Client: The target is a DUF416 family protein from Xanthomonadaceae. Its site spans several helices and adjoining loops, with both acidic and nonpolar side chains.

Target sequence: MPDWRRIAFMTYCCERMFPNYVDFSKETEFGDASVLRNSLDYIWEWIEFGKLNEDAATLVKACEKQAPDTEDFTSIYTSAALDAAAATAITINATASPTAMHLIDVASLSRDTVDLFVQFQEDIDPNDPRLEGMVCGSQLMQNELRIQKESLEFLVNLEGGRETVTKVLRARWSNLDNGSLKLAQLG

Starting minibinder, 65 residues: MRRILIRHHEERAEEFFEEAKEYFGLDDVNFDQFKEYVVKEKGFNPTAARSLWTAVRRVKARLAQ

Co-folded model of the target and the binder:
Amino acid sequence: MPDWRRIAFMTYCCERMFPNYVDFSKETEFGDASVLRNSLDYIWEWIEFGKLNEDAATLVKACEKQAPDTEDFTSIYTSAALDAAAATAITINATASPTAMHLIDVASLSRDTVDLFVQFQEDIDPNDPRLEGMVCGSQLMQNELRIQKESLEFLVNLEGGRETVTKVLRARWSNLDNGSLKLAQLG
Amino acid sequence: MRRILIRHHEERAEEFFEEAKEYFGLDDVNFDQFKEYVVKEKGFNPTAARSLWTAVRRVKARLAQ
Repeated sequence: MPDWRRIAFMTYCCERMFPNYVDFSKETEFGDASVLRNSLDYIWEWIEFGKLNEDAATLVKACEKQAPDTEDFTSIYTSAALDAAAATAITINATASPTAMHLIDVASLSRDTVDLFVQFQEDIDPNDPRLEGMVCGSQLMQNELRIQKESLEFLVNLEGGRETVTKVLRARWSNLDNGSLKLAQLG
Repeated sequence: MRRILIRHHEERAEEFFEEAKEYFGLDDVNFDQFKEYVVKEKGFNPTAARSLWTAVRRVKARLAQ
């Protein structure tokens, strides 16, 4: 799969995480969600046209500044906001120097965000030996795993020119109503 | 990425896990003991304690590979 399709997969993970950052930022009045939104829009331009301007390091630093420290907040969304900022920064970095590890890291952050949130939402005892099974069996985690699998398959099978394809991807995957911590479908 | 907050969080979590074992004089601690240590001795809140504990779990899972 070409680099720009791998980055599109990563960007979709970030798009699902972005509403979680917005929720955190509204609750805590910390950070600036527009920095992440602008960064994601910039990455979509890279996906479409194959180039970012030469300030990728500046964008990475701007995203990192939006990441909360978990010691500073009591919100159950704090780690989700940290993960969203980190995943966005990794994805920008991948446009300049793409590696397979970038994709694995972003996919893992997207899953880790759901893992921790499920533990809070379902009040799972962290000492319960069934914790991993309970998280994996949750609707939110099953939804995230399904989306990761289906989006990869969609990208592998996608036909057409890069610019046309990017317009399809943005229409479907950008500016989502629901992030990874809200079910788009009930079951 | 400059000082990735995710790696710092995991490193801090693992350090606190080892400190909690020493604090209680035990070879291992569960979540309740870990939470007691980081809340009382490090000034974290209970939500952050669960996040740190989950980070310890993730690091241990990677090392087991």

Consultant: All the structures here are predicted, and each verdict on binding is computed from them rather than measured.

Client: In the binder's third helix, Arg50 lies against target Leu116, Gln119, Phe120 and Pro126, hydrogen bonding to Gln119 and the Ile124 backbone. What does R50Y do?

Consultant: Predicted binding is weaker, so the start remains the working design. Tyrosine keeps only target Phe120 and Pro126, and apparently gains too little to offset the lost contacts.

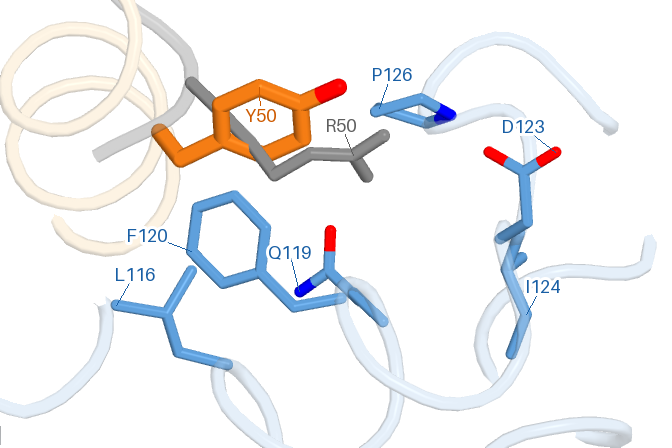
R50Y, with the old side chain gray, the new one orange and target residues blue, including Leu116, Gln119, Phe120 and Pro126. Only one of the repeated predictions is pictured each time, with dashes for its possible hydrogen bonds; some don't hold up in repeat predictions, and the text doesn't count them.

Client: And R50L, replacing that same arginine?

Consultant: This mutant is favored by the calculation and becomes the working design. Leucine also gives up the hydrogen bonds, but retains target Leu116 alongside Phe120 and Pro126, while binder Leu5 gains contact with target Ala86. A compact nonpolar side chain probably fits this patch better than arginine or tyrosine.

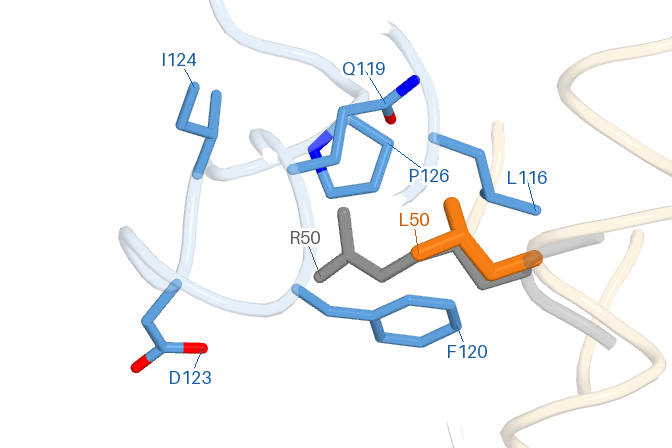
R50L beside target Leu116, Gln119, Phe120 and Pro126.

Client: Binder Leu52, on the same helix, has no consistent partner on the target. How does L52Y fare?

Consultant: Predicted affinity increases greatly, and the replacement is kept. Tyrosine rests against target Thr70 and hydrogen bonds to Glu71, which binder Asn45 and Ala48 now also contact. Its reach and hydroxyl likely explain the gain, despite binder Thr54 losing its hydrogen bond to target Gln119.

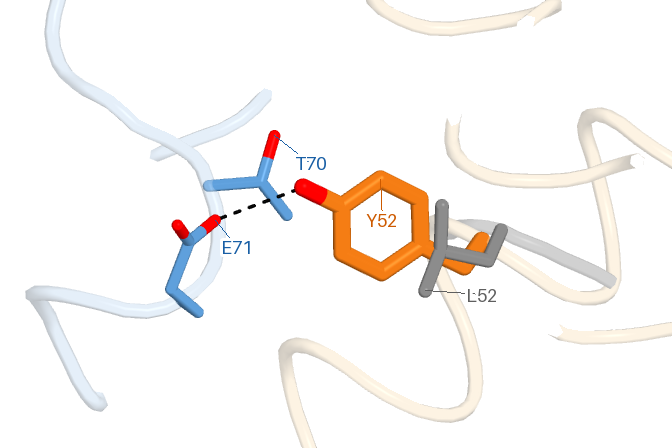
L52Y beside target Thr70 and Glu71.

Client: What about F44N+A48L? Phe44, in a binder loop, touches target Glu71, and Ala48, in the third helix, touches target Thr70 and Glu71.

Consultant: The calculation strongly disfavors the pair, so neither is adopted. The binder cannot be placed reliably, leaving no contacts to interpret. Leucine might crowd a tight spot, or the ring might be missed, but the effects cannot be separated.

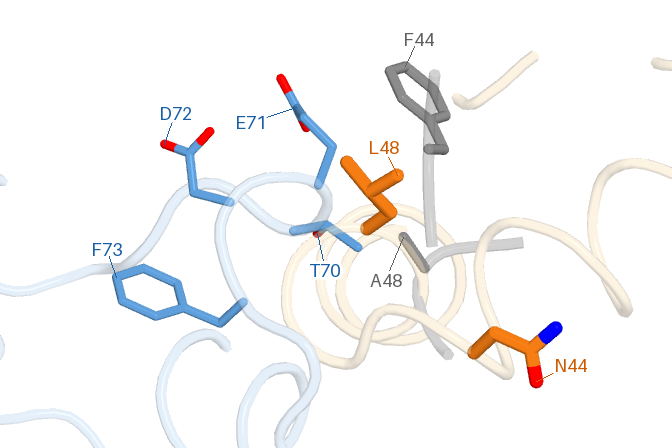
F44N+A48L overlaid on the earlier pose, with target Thr70, Glu71, Asp72 and Phe73.

Client: Arg58, in the binder's third helix, forms a salt bridge with target Asp112 and hydrogen bonds to its backbone. What happens with R58F?

Consultant: The modelled interaction gets stronger, and Phe58 joins the working design. The ring lies against target Asp112 and Asp115. Binder Thr54 now meets target Leu116 and regains Gln119, and binder Arg57 touches target Leu131. Better seating of the helix may outweigh the lost charge pair.

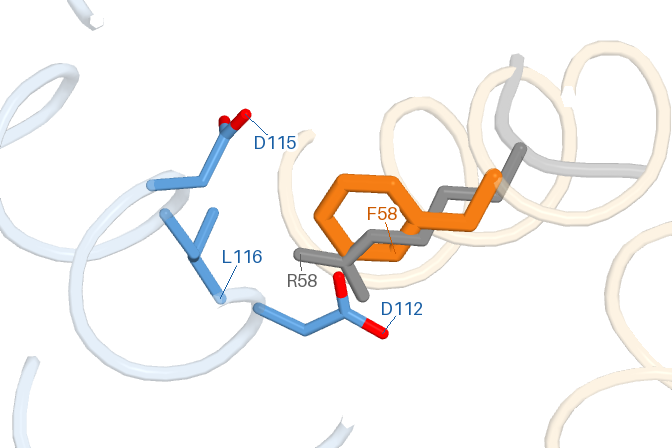
R58F beside target Asp112, Asp115 and Leu116.

Client: Met1, at the binder's tip, contacts target Asn93. Does M1V matter?

Consultant: Predicted binding is about the same, so methionine stays. Valine only grazes target Ile90, suggesting that the original contact contributes little.

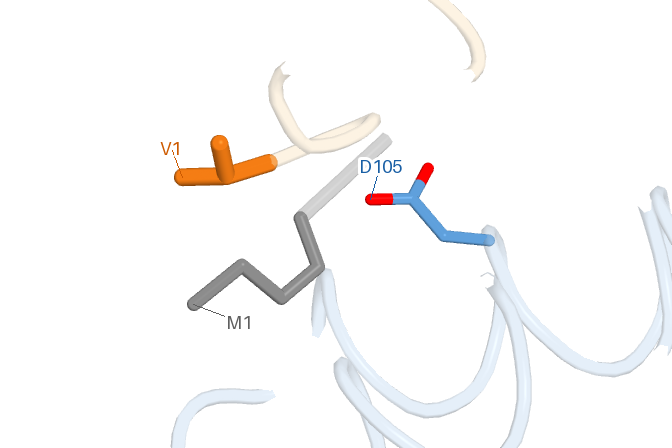
M1V near target Asp105, with the old binder overlaid on the new pose.

Client: Back on the third helix, binder Arg57 forms salt bridges with target Asp115 and Glu132 and leans on Leu131. What of R57E?

Consultant: This mutant is expected to be a much weaker binder and is dropped. No dependable pose emerges. Plausibly, the target's carboxylates repel glutamate where they attracted arginine.

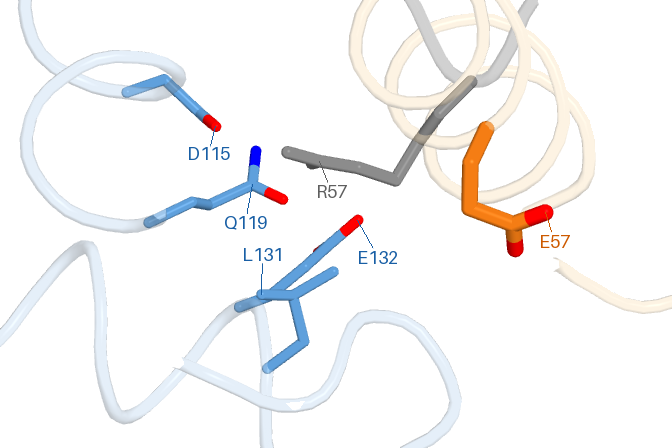
R57E overlaid on the earlier pose, with target Asp115, Leu131 and Glu132.

Client: And M1E, putting an acid where methionine meets target Asn93?

Consultant: Predicted affinity is essentially unchanged, and the working design stands. Glutamate merely brushes target Glu64 and Asn93, probably too loosely for its charge to count.

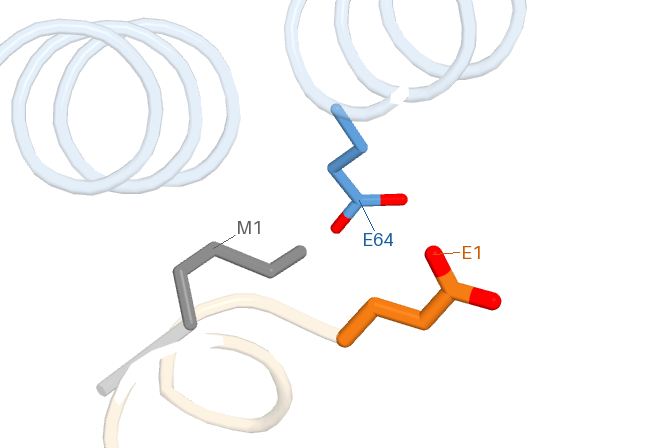
M1E near target Glu64, with the old binder overlaid on the new pose.

Client: In the binder's second helix, Phe31 sits against target Pro126, and its backbone hydrogen bonds to Asn127. How does F31V compare?

Consultant: The modelled interaction gets far weaker, so phenylalanine is retained. Valine still touches target Pro126, but the hydrogen bond disappears, as does binder Asn30's contact with target Asn127. A broad ring against proline may hold this segment in place better than a short, branched side chain.

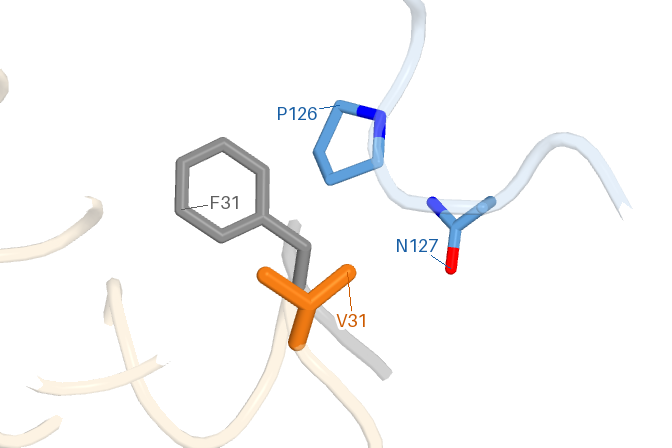
F31V beside target Pro126 and Asn127.

Client: What does M1F do, with a ring replacing the methionine next to target Asn93?

Consultant: The calculation has no real preference, and Met1 remains. Phenylalanine finds no lasting partner, again suggesting a peripheral position.

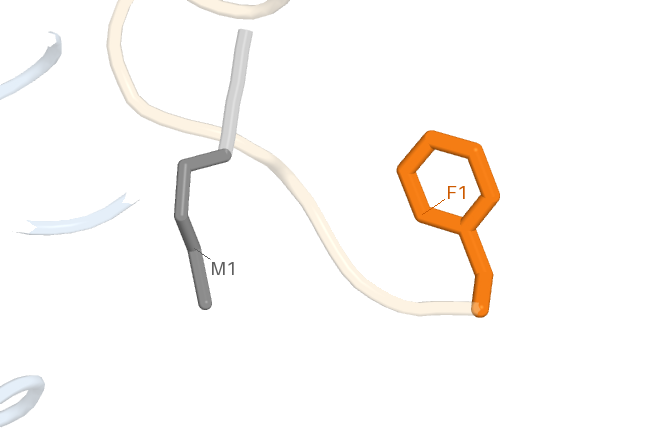
M1F with the old binder overlaid on the new pose and no target residue near enough to draw.

Client: And R57F, replacing the arginine paired with target Asp115 and Glu132?

Consultant: Predicted affinity decreases sharply, so arginine stays. The ring makes no stable contact, the binder shifts, and hydrogen bonds from binder Asp32 to target Asn127 and binder Thr54 to target Gln119 are lost. Bulk seems a poor substitute for charge here.

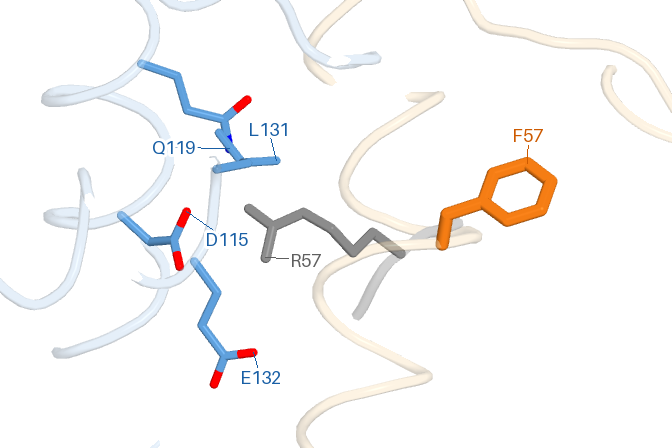
R57F with target Asp115, Gln119, Leu131 and Glu132.

Client: Arg3, in the binder's opening loop, has no regular target contact, and Ile4, in its first helix, just skims target Glu64. What about R3H+I4K?

Consultant: Predicted binding is stronger, and both enter the working design. His3 hydrogen bonds to target Glu64 and nestles against Ala89 and Ile90, while binder Lys4 forms a salt bridge with that same glutamate. Together they likely anchor this end, though neither can be credited alone.

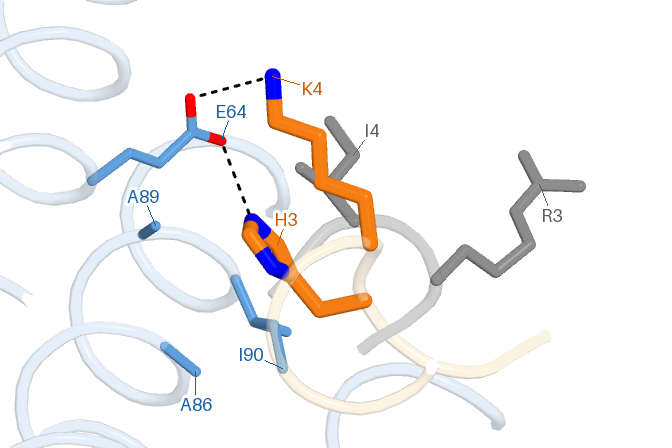
R3H+I4K beside target Glu64, Ala86, Ala89 and Ile90.

Client: How about T47F+R57E? In the binder's third helix, Thr47 touches target Thr74 and Phe120 and hydrogen bonds to the Thr74 backbone, while binder Arg57 bridges target Asp115 and Glu132.

Consultant: This mutant is heavily disfavored by the calculation and set aside. Phe47 reaches target Ile76, Ser79, Leu116 and Phe120, but binder Glu57 has no steady partner, and contacts with target Asp105 and Asn127 are lost elsewhere. Given its earlier result alone, R57E is the likely cause.

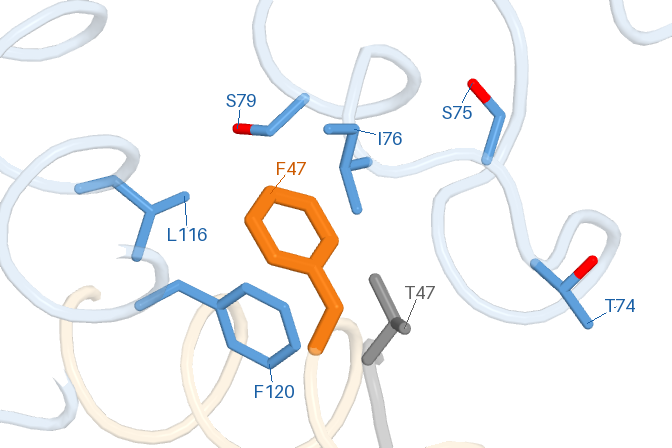
T47F among target Thr74, Ile76, Ser79, Leu116 and Phe120.

Client: R12F+T47Y replaces that threonine at target Thr74 and Phe120, plus Arg12 of the binder's first helix, which forms a salt bridge with target Glu71. What follows?

Consultant: The modelled interaction holds about level, so neither is carried forward. Phe12 loses hold of the target, while Tyr47 lies along target Thr74, Ser75, Ile76 and Phe120 without the backbone hydrogen bond. Both could be neutral, or their effects could cancel.

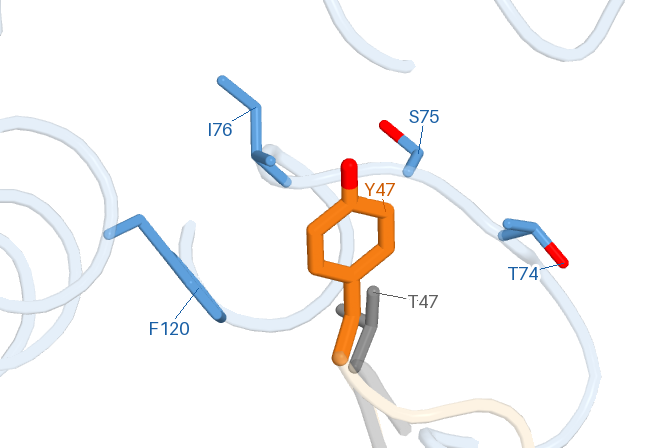
T47Y beside target Thr74, Ser75, Ile76 and Phe120.

Client: What if R57M puts a flexible, neutral chain where arginine meets target Asp115, Leu131 and Glu132?

Consultant: Predicted binding is far weaker, and the working design is unchanged. There is no trustworthy pose, but since methionine roughly mimics arginine's shape, the missing charged group is the likely reason.

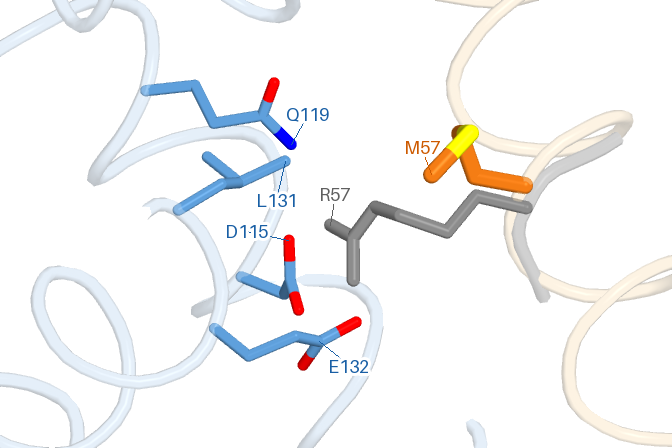
R57M overlaid on the earlier pose, with target Asp115, Leu131 and Glu132.

Client: And F31Y+F44H? Binder Phe31 contacts target Pro126 and Asn127, and binder Phe44 contacts target Glu71.

Consultant: Predicted affinity hardly moves, so both phenylalanines stay. The new rings preserve those contacts, suggesting that other aromatics can serve. Elsewhere, packing around target Glu71 grows, while binder Asn30 loses target Asn127 and binder Ser51 loses its hydrogen bond to target Ser79.

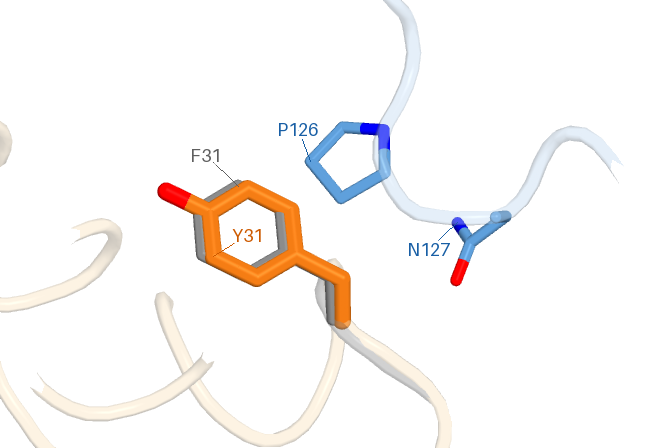
F31Y beside target Pro126 and Asn127.

Client: Which design ranks best overall?

Consultant: The one carrying R3H+I4K+R50L+L52Y+R58F. Its interface is confidently modelled, and it is expected to be a much stronger binder than the start.

Its sequence: MRHKLIRHHEERAEEFFEEAKEYFGLDDVNFDQFKEYVVKEKGFNPTAALSYWTAVRFVKARLAQ

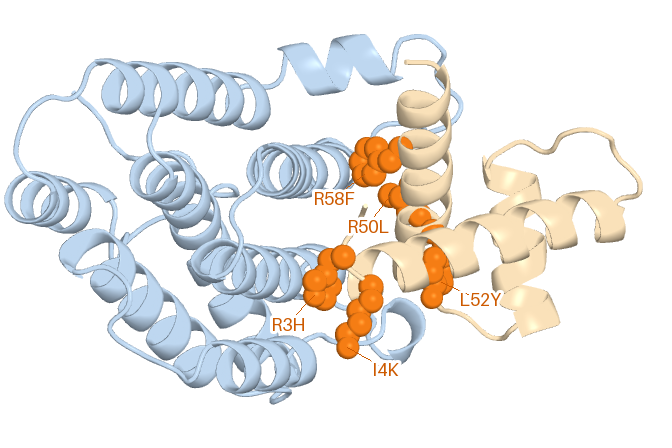
The final complex, with the target pale blue, the binder pale orange and side chains that differ from the start as orange spheres.

Client: So what does this target want from a binder?

Consultant: Along the binder's third helix, the predictions favor arginine at 57 for target Asp115 and Glu132, leucine at 50 for target Leu116, Phe120 and Pro126, tyrosine at 52 for target Thr70 and Glu71, and phenylalanine at 58, despite its acidic neighbors. They also favor an aromatic ring at binder position 31 against target Pro126, and binder His3 with Lys4 around target Glu64. Binder position 1 appears tolerant.

They argue against acidic or nonpolar residues at binder position 57, valine at 31, tyrosine at 50, and Asn44 combined with Leu48. Judge each salt bridge separately: in these models, the binder gains by trading away the one at 58, yet suffers badly with every replacement tried at 57.